Engineer: The target is UPF0102 protein COA38_07365, from Bacteroidota, possibly just one domain of it.

Target sequence: MYNTNISDEKLSGPSTFSVSSCKPTIMNHIDLGKEGERLAVNLLKTKNHRILHENYRFRRGEIDIISEFENQLIATEVKTRETTVFGPPHCAVSRTKQRQIISVMNSFIEQSQRTEEVRFDVISIVLGKRETKIEHIESAFYPLV

Starting minibinder: MSRPRRSREERLAEIRARAARAGRSGSVGFEDLVAEIRSDPELRDISRDEIASLIIFAWSLLAKENGMSPFEYFRKVDEAADRQ

Backbone model:
């Protein structure tokens, strides 16, 4: 028989769940990039993106998220930092990485026979001690050269 | 007649308070919380990026209080909400 209210005492009002009763996972290390990608997927869903792929690979390249929004195909690169370490938000994508992303996206389009216009976005996530910031930069770079 | 308009600062404070409550209770996950906040006419014009940032900050503080990484905490809140 299943329990309809796990760790659930009756708690009138907001909820039967208290986060203070949650135990940490078994490991202390964090895959910052993978967890940042999960958060970026959630943000895109709040913006009505339909997620097509996560971690789409082709040959030596990878696209973190491929989504569909308003009849466009969007390739999103996610950059995550957990720090107040000196430096501006790291939103820039190197020319080498841009070329890799563009190449992988071209392969995806060819294989899927999609015809929508393509956009390349960046989502920057900074988990700082005094603030947290998510920025979604639409059309962060273009497939020129 | 609608109530007197609250300042932007007061409206952002309300979002932070809602986010903190949701994070403690696990009653609603990240995506649904953004939708709830955006359904409020007084809060609807605040961008999804800014709302997301406020939620993430609130849940990051809760994560620290519970000895968790922020992302681990986010996942647990969403999982708790899915079980509701």
């Amino acid at each position: 028989m299943y329990n309809t209210n796990i760790s659930d005492e009756k708690l009138s009002g907001p909820s039967t769940f208290s986060v203070s009763s949650c135990k940490p996972t078994i490991m202390n290390h964090i895959d910052l990039g993978k967890e940042g990608e999960r958060l970026a997927v959630n943000l895109l869903k709040t913006k009505n993106h339909r997620i097509l792929h996560e971690n789409y690979r082709f040959r030596r390249g990878e696209i973190d998220i491929i989504s569909e929004f308003e009849n466009q195909l969007i390739a999103t690169e996610v950059k995550t930092r957990e720090t107040t370490v000196f430096g501006p938000p790291h939103c820039a994508v190197s020319r080498t990485k841009q070329r890799q992303i563009i190449s992988v996206m071209n392969s995806f389009i060819e294989q899927s026979q999609r015809t929508e216009e393509v956009r390349f976005d960046v989502i920057s996530i900074v988990l700082g001690k005094r603030e947290t910031k998510i920025e979604h930069i639409e059309s962060a770079f273009y497939p020129l050269v | 007649m609608s109530r007197p308009r609250r300042s932007r600062e007061e409206r952002l404070a309300e979002i932070r308070a809602r986010a903190a409550r949701a994070g403690r209770s696990g009653s609603v996950g990240f995506e649904d919380l953004v939708a709830e906040i955006r359904s409020d006419p007084e809060l609807r014009d605040i961008s999804r990026d800014e709302i997301a940032s406020l939620i993430i900050f609130a849940w990051s503080l809760l994560a620290k209080e519970n000895g968790m990484s922020p992302f681990e905490y986010f996942r647990k809140v969403d999982e708790a909400a899915d079980r509701q």

Analyst: Every structure and every effect on binding here comes from computation, not from measurement.

Engineer: How does binding shift, if at all, with I56V in the binder?

Analyst: It is predicted to shift downward. Ile56, on the binder's third helix, rests against the target's Leu39, Thr132 and Ile134, spanning a helix and a strand. Valine is one carbon shorter and may leave a gap in that largely hydrophobic patch. The variant has no reliable placement on the target, so its own contacts are unknown.

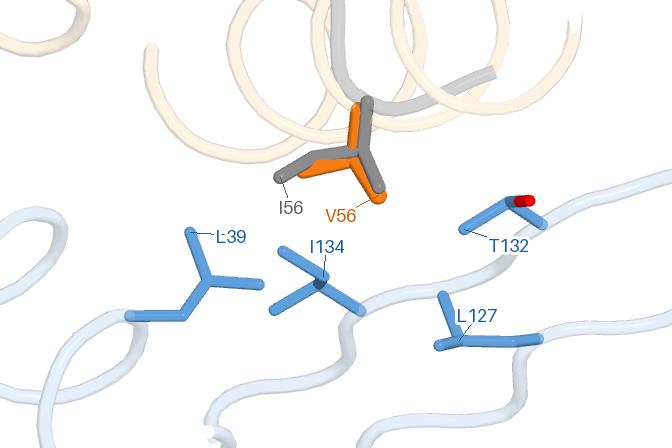
I56V laid onto the earlier pose, with the old side chain in gray, the new one in orange and target residues Leu39, Thr132 and Ile134 in blue. Here and below, any dashes link polar atoms that lie close in one sampled model; the text goes by what most predictions agree on, which may be fewer bonds.

Engineer: Is R24I an upgrade?

Analyst: No, a predicted downgrade. Arg24, on the binder's first helix, has no lasting contact with the target. With isoleucine there, the binding arrangement is uncertain, and the contacts don't explain the loss.

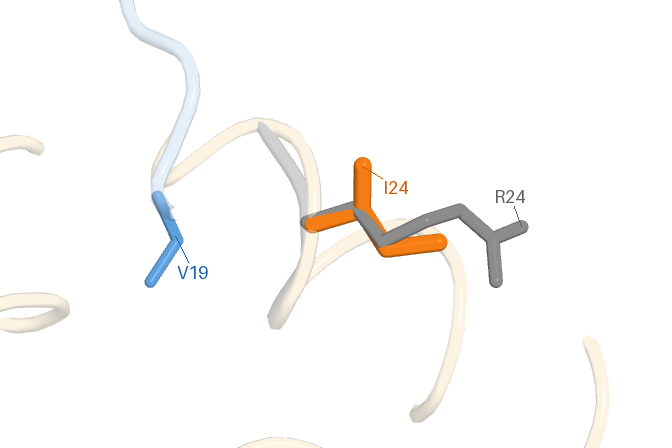
R24I overlaid on the earlier pose, with the target's Val19.

Engineer: Does F71L make the binder stickier to the target?

Analyst: No, it is modelled as less sticky. Phe71, on the binder's fourth helix, lies against the target's Leu32, Glu35, Gly36, Leu39 and Leu127. Glycine has no side chain, which leaves room for a flat ring to approach the target's helix. Leucine is hydrophobic too, but probably covers that surface less well, and no convincing pose emerges.

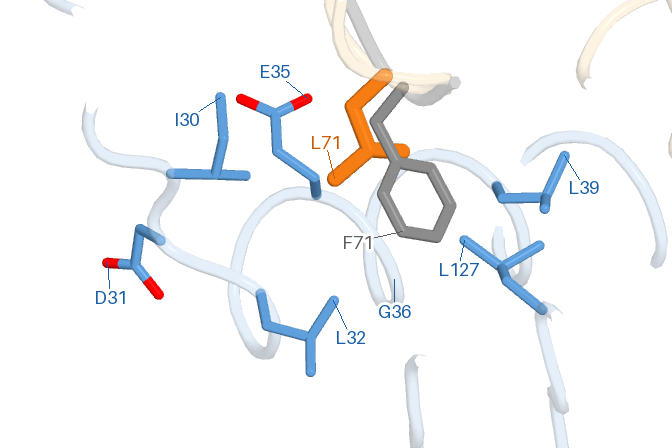
F71L on the earlier pose, among the target's Leu32, Glu35, Gly36, Leu39 and Leu127.

Engineer: Is I56M a favourable substitution for binding?

Analyst: No, it is predicted to be unfavourable, and the variant's placement is unresolved. Methionine is longer and more flexible than the isoleucine that meets the target's Leu39, Thr132 and Ile134. Since valine also loses, this patch seems to want isoleucine's particular shape as well as its hydrophobicity.

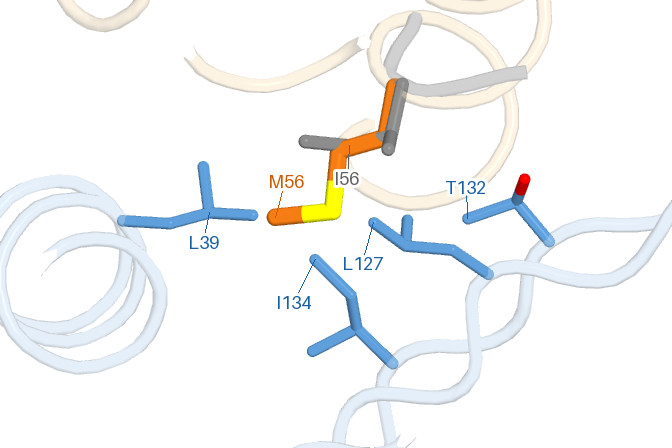
I56M superposed on the earlier pose, beside the target's Leu39, Thr132 and Ile134.

Engineer: Is the D49E variant a stronger binder?

Analyst: No, it is expected to be weaker. Asp49, on the binder's third helix, forms a salt bridge with the target's Lys47 and a hydrogen bond to the backbone of its His136. Glutamate keeps the charge, but its extra carbon may put the carboxylate out of position to serve both partners. There is no dependable pose in which to check that.

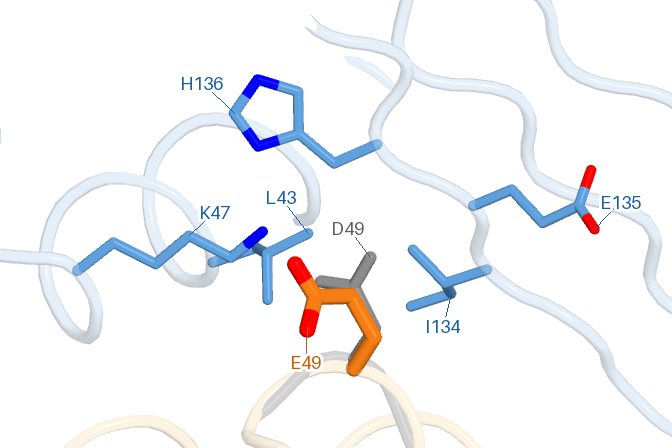
D49E on the earlier pose, with the target's Lys47, Glu135 and His136.

Engineer: Which way does A52Q move binding, if it moves at all?

Analyst: Downward, in the prediction. Ala52, on the binder's third helix, only grazes the target's Leu43 and Ile134. Glutamine brings a longer, polar side chain up to those hydrophobic residues and may crowd them. The variant doesn't settle into a clear position.

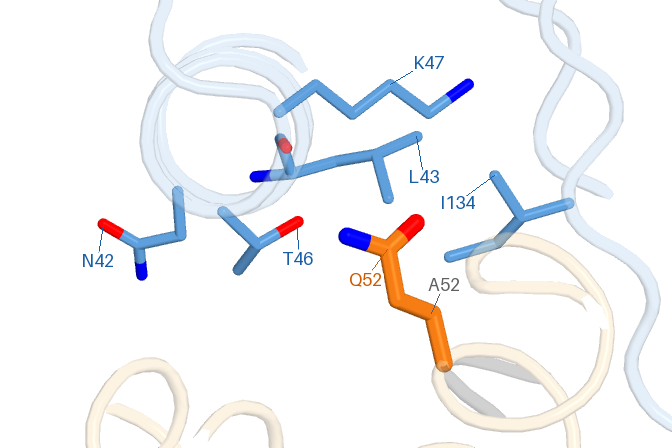
A52Q overlaid on the earlier pose, near the target's Leu43 and Ile134.

Engineer: Does D49A count as an upgrade?

Analyst: No, it is computed to be a downgrade, with no trustworthy pose. Alanine can supply neither the salt bridge to the target's Lys47 nor a side-chain hydrogen bond to the backbone of its His136. Together with the glutamate result, this suggests that both the charge and the reach of the binder's Asp49 matter.

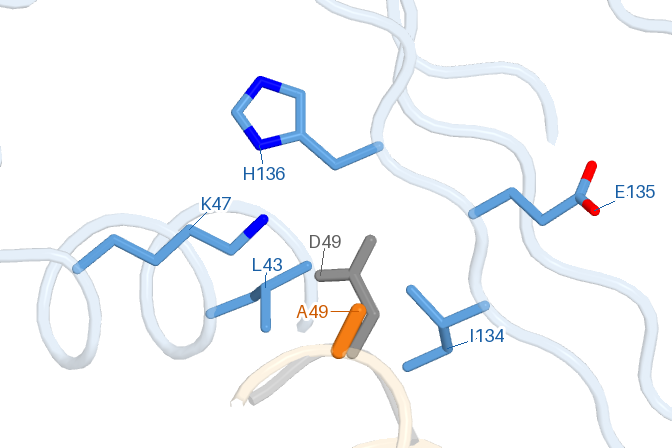
D49A on the earlier pose, facing the target's Lys47 and His136.

Engineer: Is the binder stickier with F57D?

Analyst: No, less sticky by prediction. Phe57, on the binder's third helix, leans on the target's Arg130, Glu131 and Thr132, where a loop runs into a strand. A ring can pack against the carbon portions of such polar residues. Aspartate gives up that surface and may be repelled by the target's Glu131, though the variant's pose is too doubtful to tell.

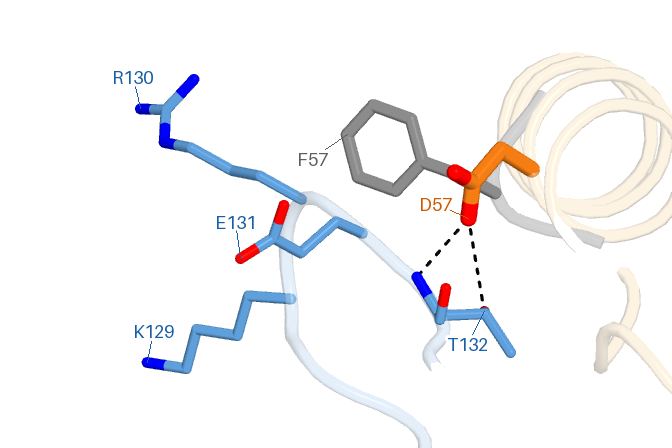
F57D beside the target's Lys129, Arg130, Glu131 and Thr132.

Engineer: Would R75M be favourable?

Analyst: No, it is modelled as unfavourable. Arg75, on the binder's fourth helix, makes a salt bridge with the target's Glu35. Methionine keeps a long side chain but has no charge, so losing that pairing is a plausible cause. Where the variant sits is unclear.

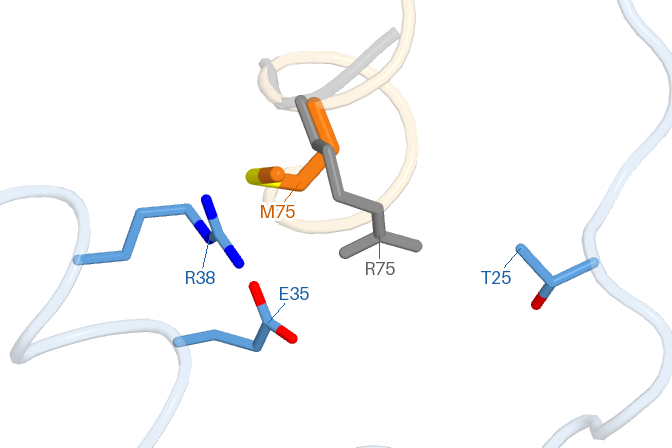
R75M superposed on the earlier pose, with the target's Glu35 and Arg38.

Engineer: Does the E72F variant bind more strongly?

Analyst: No, it is predicted to bind more weakly. Glu72, on the binder's fourth helix, makes no consistent contact with the target, and the phenylalanine variant yields no credible pose. The contacts offer no reason for the drop. The starting sequence is still the best design so far.

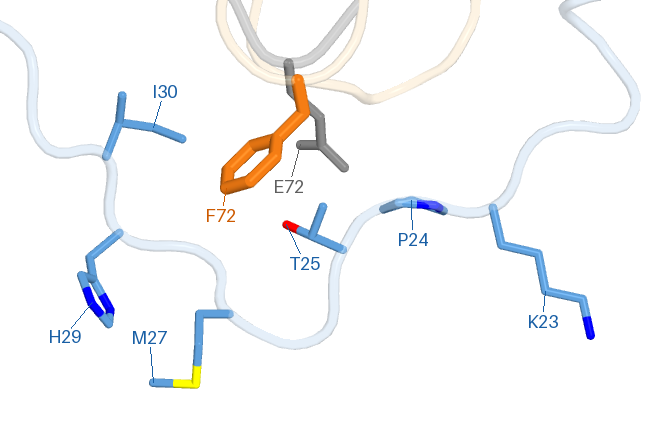
E72F on the earlier pose, with the target's Pro24, Met27, His29 and Ile30.

Engineer: What shift in binding, if any, comes with R24L?

Analyst: A large predicted shift upward, and this becomes the best design so far. Like the arginine before it, the binder's Leu24 has no lasting target contact, but the pose moves. The binder's Asp49 now also packs against the target's Glu135 and His136, and the binder's Phe74 reaches the target's Asn42. Meanwhile the binder's Phe57 lets go of the target's Thr132.

Engineer: Why would leucine differ from isoleucine there?

Analyst: The contacts don't settle it. Removing the charge can't be the whole explanation, because both do that. Leucine suits a helix better than isoleucine, which branches next to the backbone, so it may act indirectly through the binder's own fold.

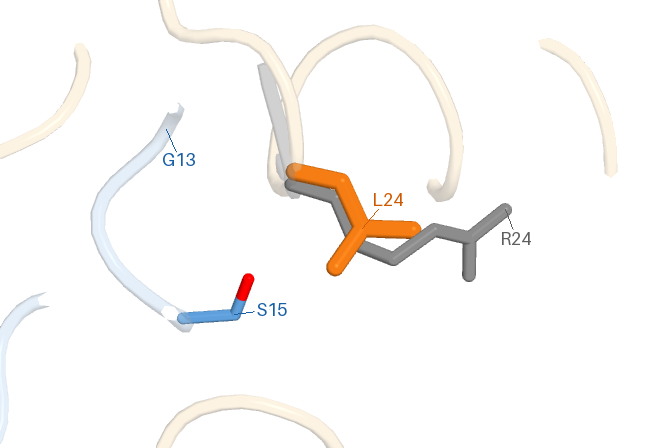
R24L with the old binder laid onto the new pose, alongside the target's Gly13 and Ser15.

Engineer: With Leu24 carried forward, is F30W an upgrade?

Analyst: No, a large predicted downgrade. In the best design so far, Phe30 on the binder's second helix sits against Leu39, Asn42 and Thr46, along one face of a target helix. Tryptophan is also aromatic, but its double ring may be too bulky for the space. The variant finds no well-defined position.

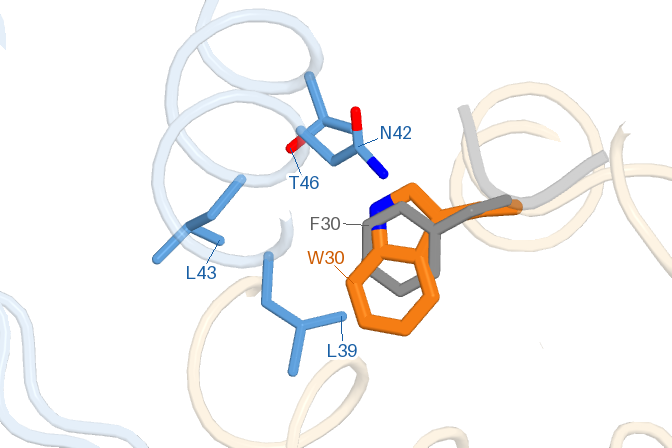
F30W against the target's Leu39, Asn42, Leu43 and Thr46.

Engineer: Does V77P make it stickier?

Analyst: No, it is expected to be far less sticky, and its pose is uncertain. The binder's Val77 has no regular target contact, but it belongs to the fourth helix, which carries Phe71, Phe74 and Arg75. Proline lacks the backbone hydrogen that helical bonding needs, so it probably distorts the support for those interface residues.

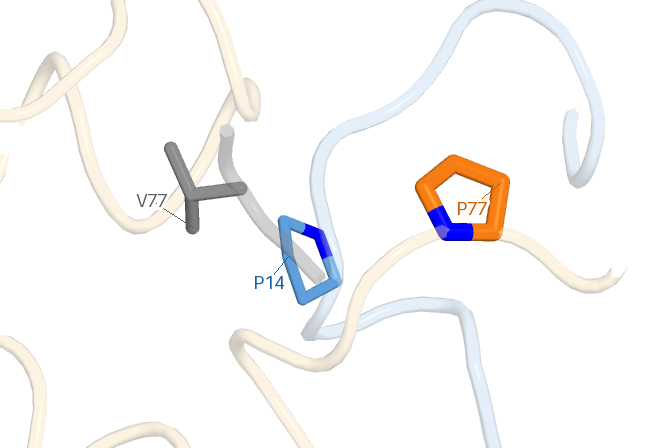
V77P overlaid on the earlier pose, with the target's Pro14.

Engineer: Is V34P favourable for binding?

Analyst: No, the prediction is strongly unfavourable. Val34, on the binder's second helix, nestles against the target's Thr46. Proline changes the shape of that contact and may also kink the helix holding the binder's Phe30 and Glu31. Without a reliable pose, the two effects can't be separated.

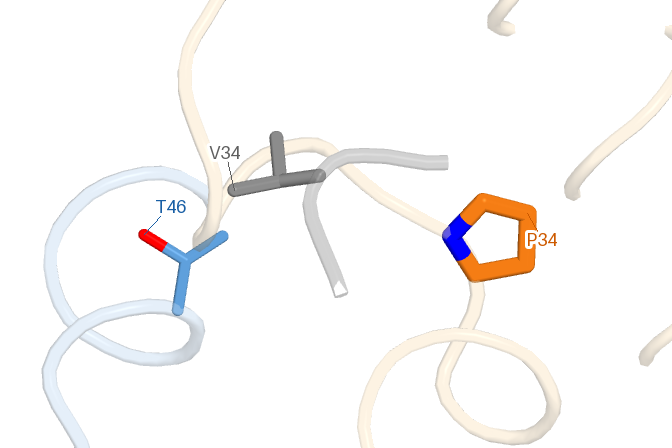
V34P on the earlier pose, next to the target's Thr46.

Engineer: Is the V34I variant a stronger binder?

Analyst: No, it is computed to be much weaker, again with no clear placement. Isoleucine keeps valine's branching and adds just one carbon. The space against the target's Thr46 may be too tight even for that, and the loss suggests that proline's effect on the backbone isn't the only way to upset this position.

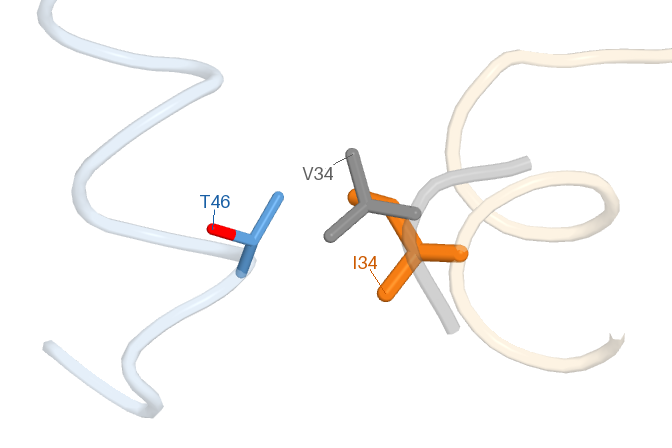
V34I superposed on the earlier pose, beside the target's Thr46.

Engineer: How does binding respond to F74Q?

Analyst: It falls sharply in the prediction. Phe74, on the binder's fourth helix, covers the target's Leu39 and Asn42. Glutamine could in principle hydrogen bond with an asparagine, but it is a poor partner for leucine, and the lost hydrophobic packing is the likely cost. No convincing pose remains.

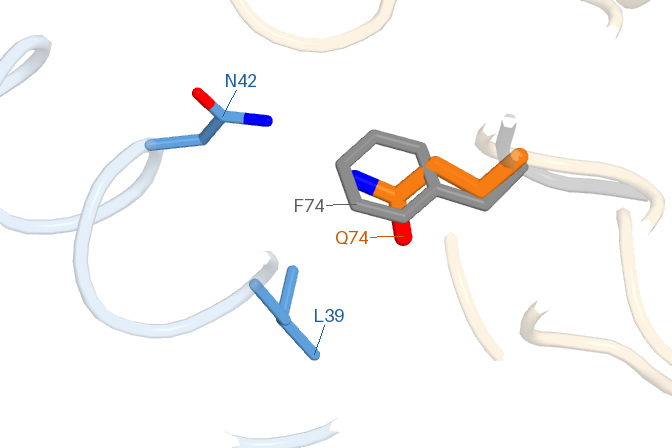
F74Q on the earlier pose, facing the target's Leu39 and Asn42.

Engineer: Is A52E an upgrade?

Analyst: No, it is modelled as a severe downgrade, with the binder's position in doubt. Glutamate would put extra bulk and a charge where alanine just brushes the target's Leu43 and Ile134. As glutamine loses too, that light contact may reflect a narrow, hydrophobic gap with little room to spare.

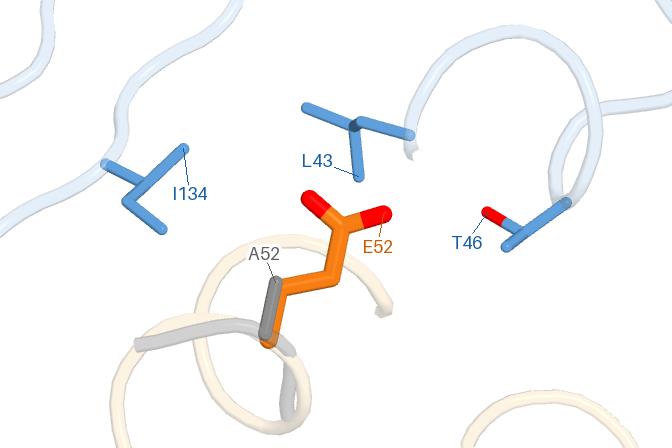
A52E overlaid on the earlier pose, with the target's Leu43, Thr46 and Ile134.

Engineer: Does R48H make the binder stickier?

Analyst: Yes, much stickier by prediction, so it joins Leu24 in the best design so far. Arg48, on the binder's third helix, hydrogen bonds to the backbone of the target's Thr46 and packs against its Thr46 and Lys47. Histidine keeps those same contacts, so they don't explain the gain. One possibility is that a compact, mostly neutral ring makes them with less flexibility to lose and without a positive charge beside the target's lysine.

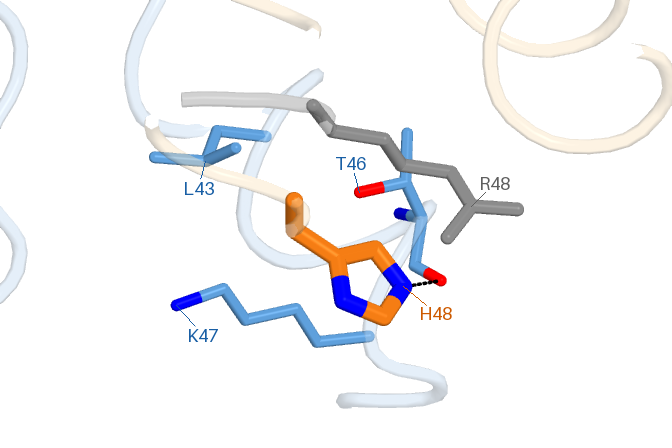
R48H beside the target's Leu43, Thr46 and Lys47.

Engineer: On that background, is A35Q favourable?

Analyst: It is predicted to be about neutral, so it isn't carried forward. Ala35, on the binder's second helix, has no persistent target contact. Glutamine reaches the backbone of the target's Thr46 and forms a hydrogen bond, and the pose shifts. The new bond may only repay the cost of shedding water and fixing a flexible side chain in place.

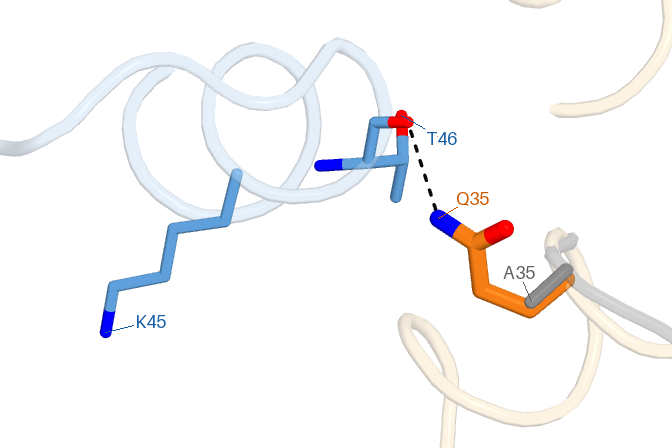
A35Q near the target's Lys45 and Thr46.

Engineer: Which design is best overall?

Analyst: The one carrying R24L and R48H. It is predicted to bind far better than the starting design, and its interface is modelled with confidence.

Final sequence: MSRPRRSREERLAEIRARAARAGLSGSVGFEDLVAEIRSDPELRDISHDEIASLIIFAWSLLAKENGMSPFEYFRKVDEAADRQ

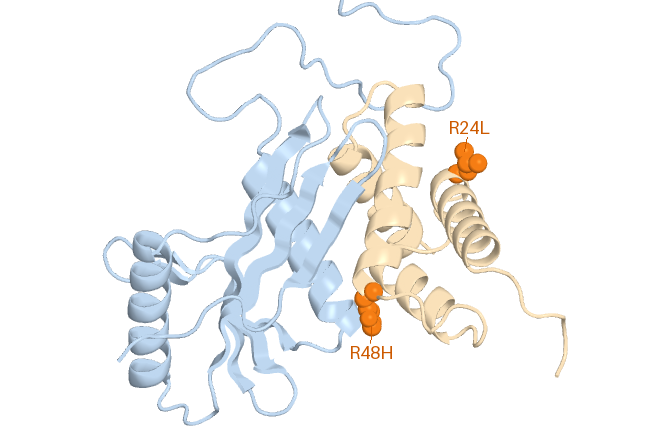
The whole final complex, with the target in pale blue, the binder in pale orange and the side chains changed by R24L and R48H as orange spheres.

Engineer: So what does this target want from a binder?

Analyst: The predictions favour closely fitted hydrophobic side chains around the target's Leu39, which the binder's Phe30, Ile56, Phe71 and Phe74 all touch in the final model. They also favour the binder's Phe57 against the target's Arg130 and Glu131, its Val34 against the target's Thr46, and a small alanine at binder position 52.

Among the polar contacts, they favour the binder's Asp49 for the target's Lys47 and His136, its His48 for the target's Thr46 backbone, and its Arg75 for the target's Glu35, although that arginine also lies near the like-charged target Arg38. The final model pairs the binder's Asp78 with that Arg38, bonds the binder's Ser53 to the target's Ile134 backbone and packs the binder's Glu31 on the target's Lys45 and Thr46, but no trial tests those binder positions.

Away from the contacts, the predictions prefer leucine at binder position 24 to arginine or isoleucine. They argue against prolines in the binding helices, polar replacements for the contacting phenylalanines, removal of the salt bridges, and even small changes of size at binder positions 34, 49 and 56.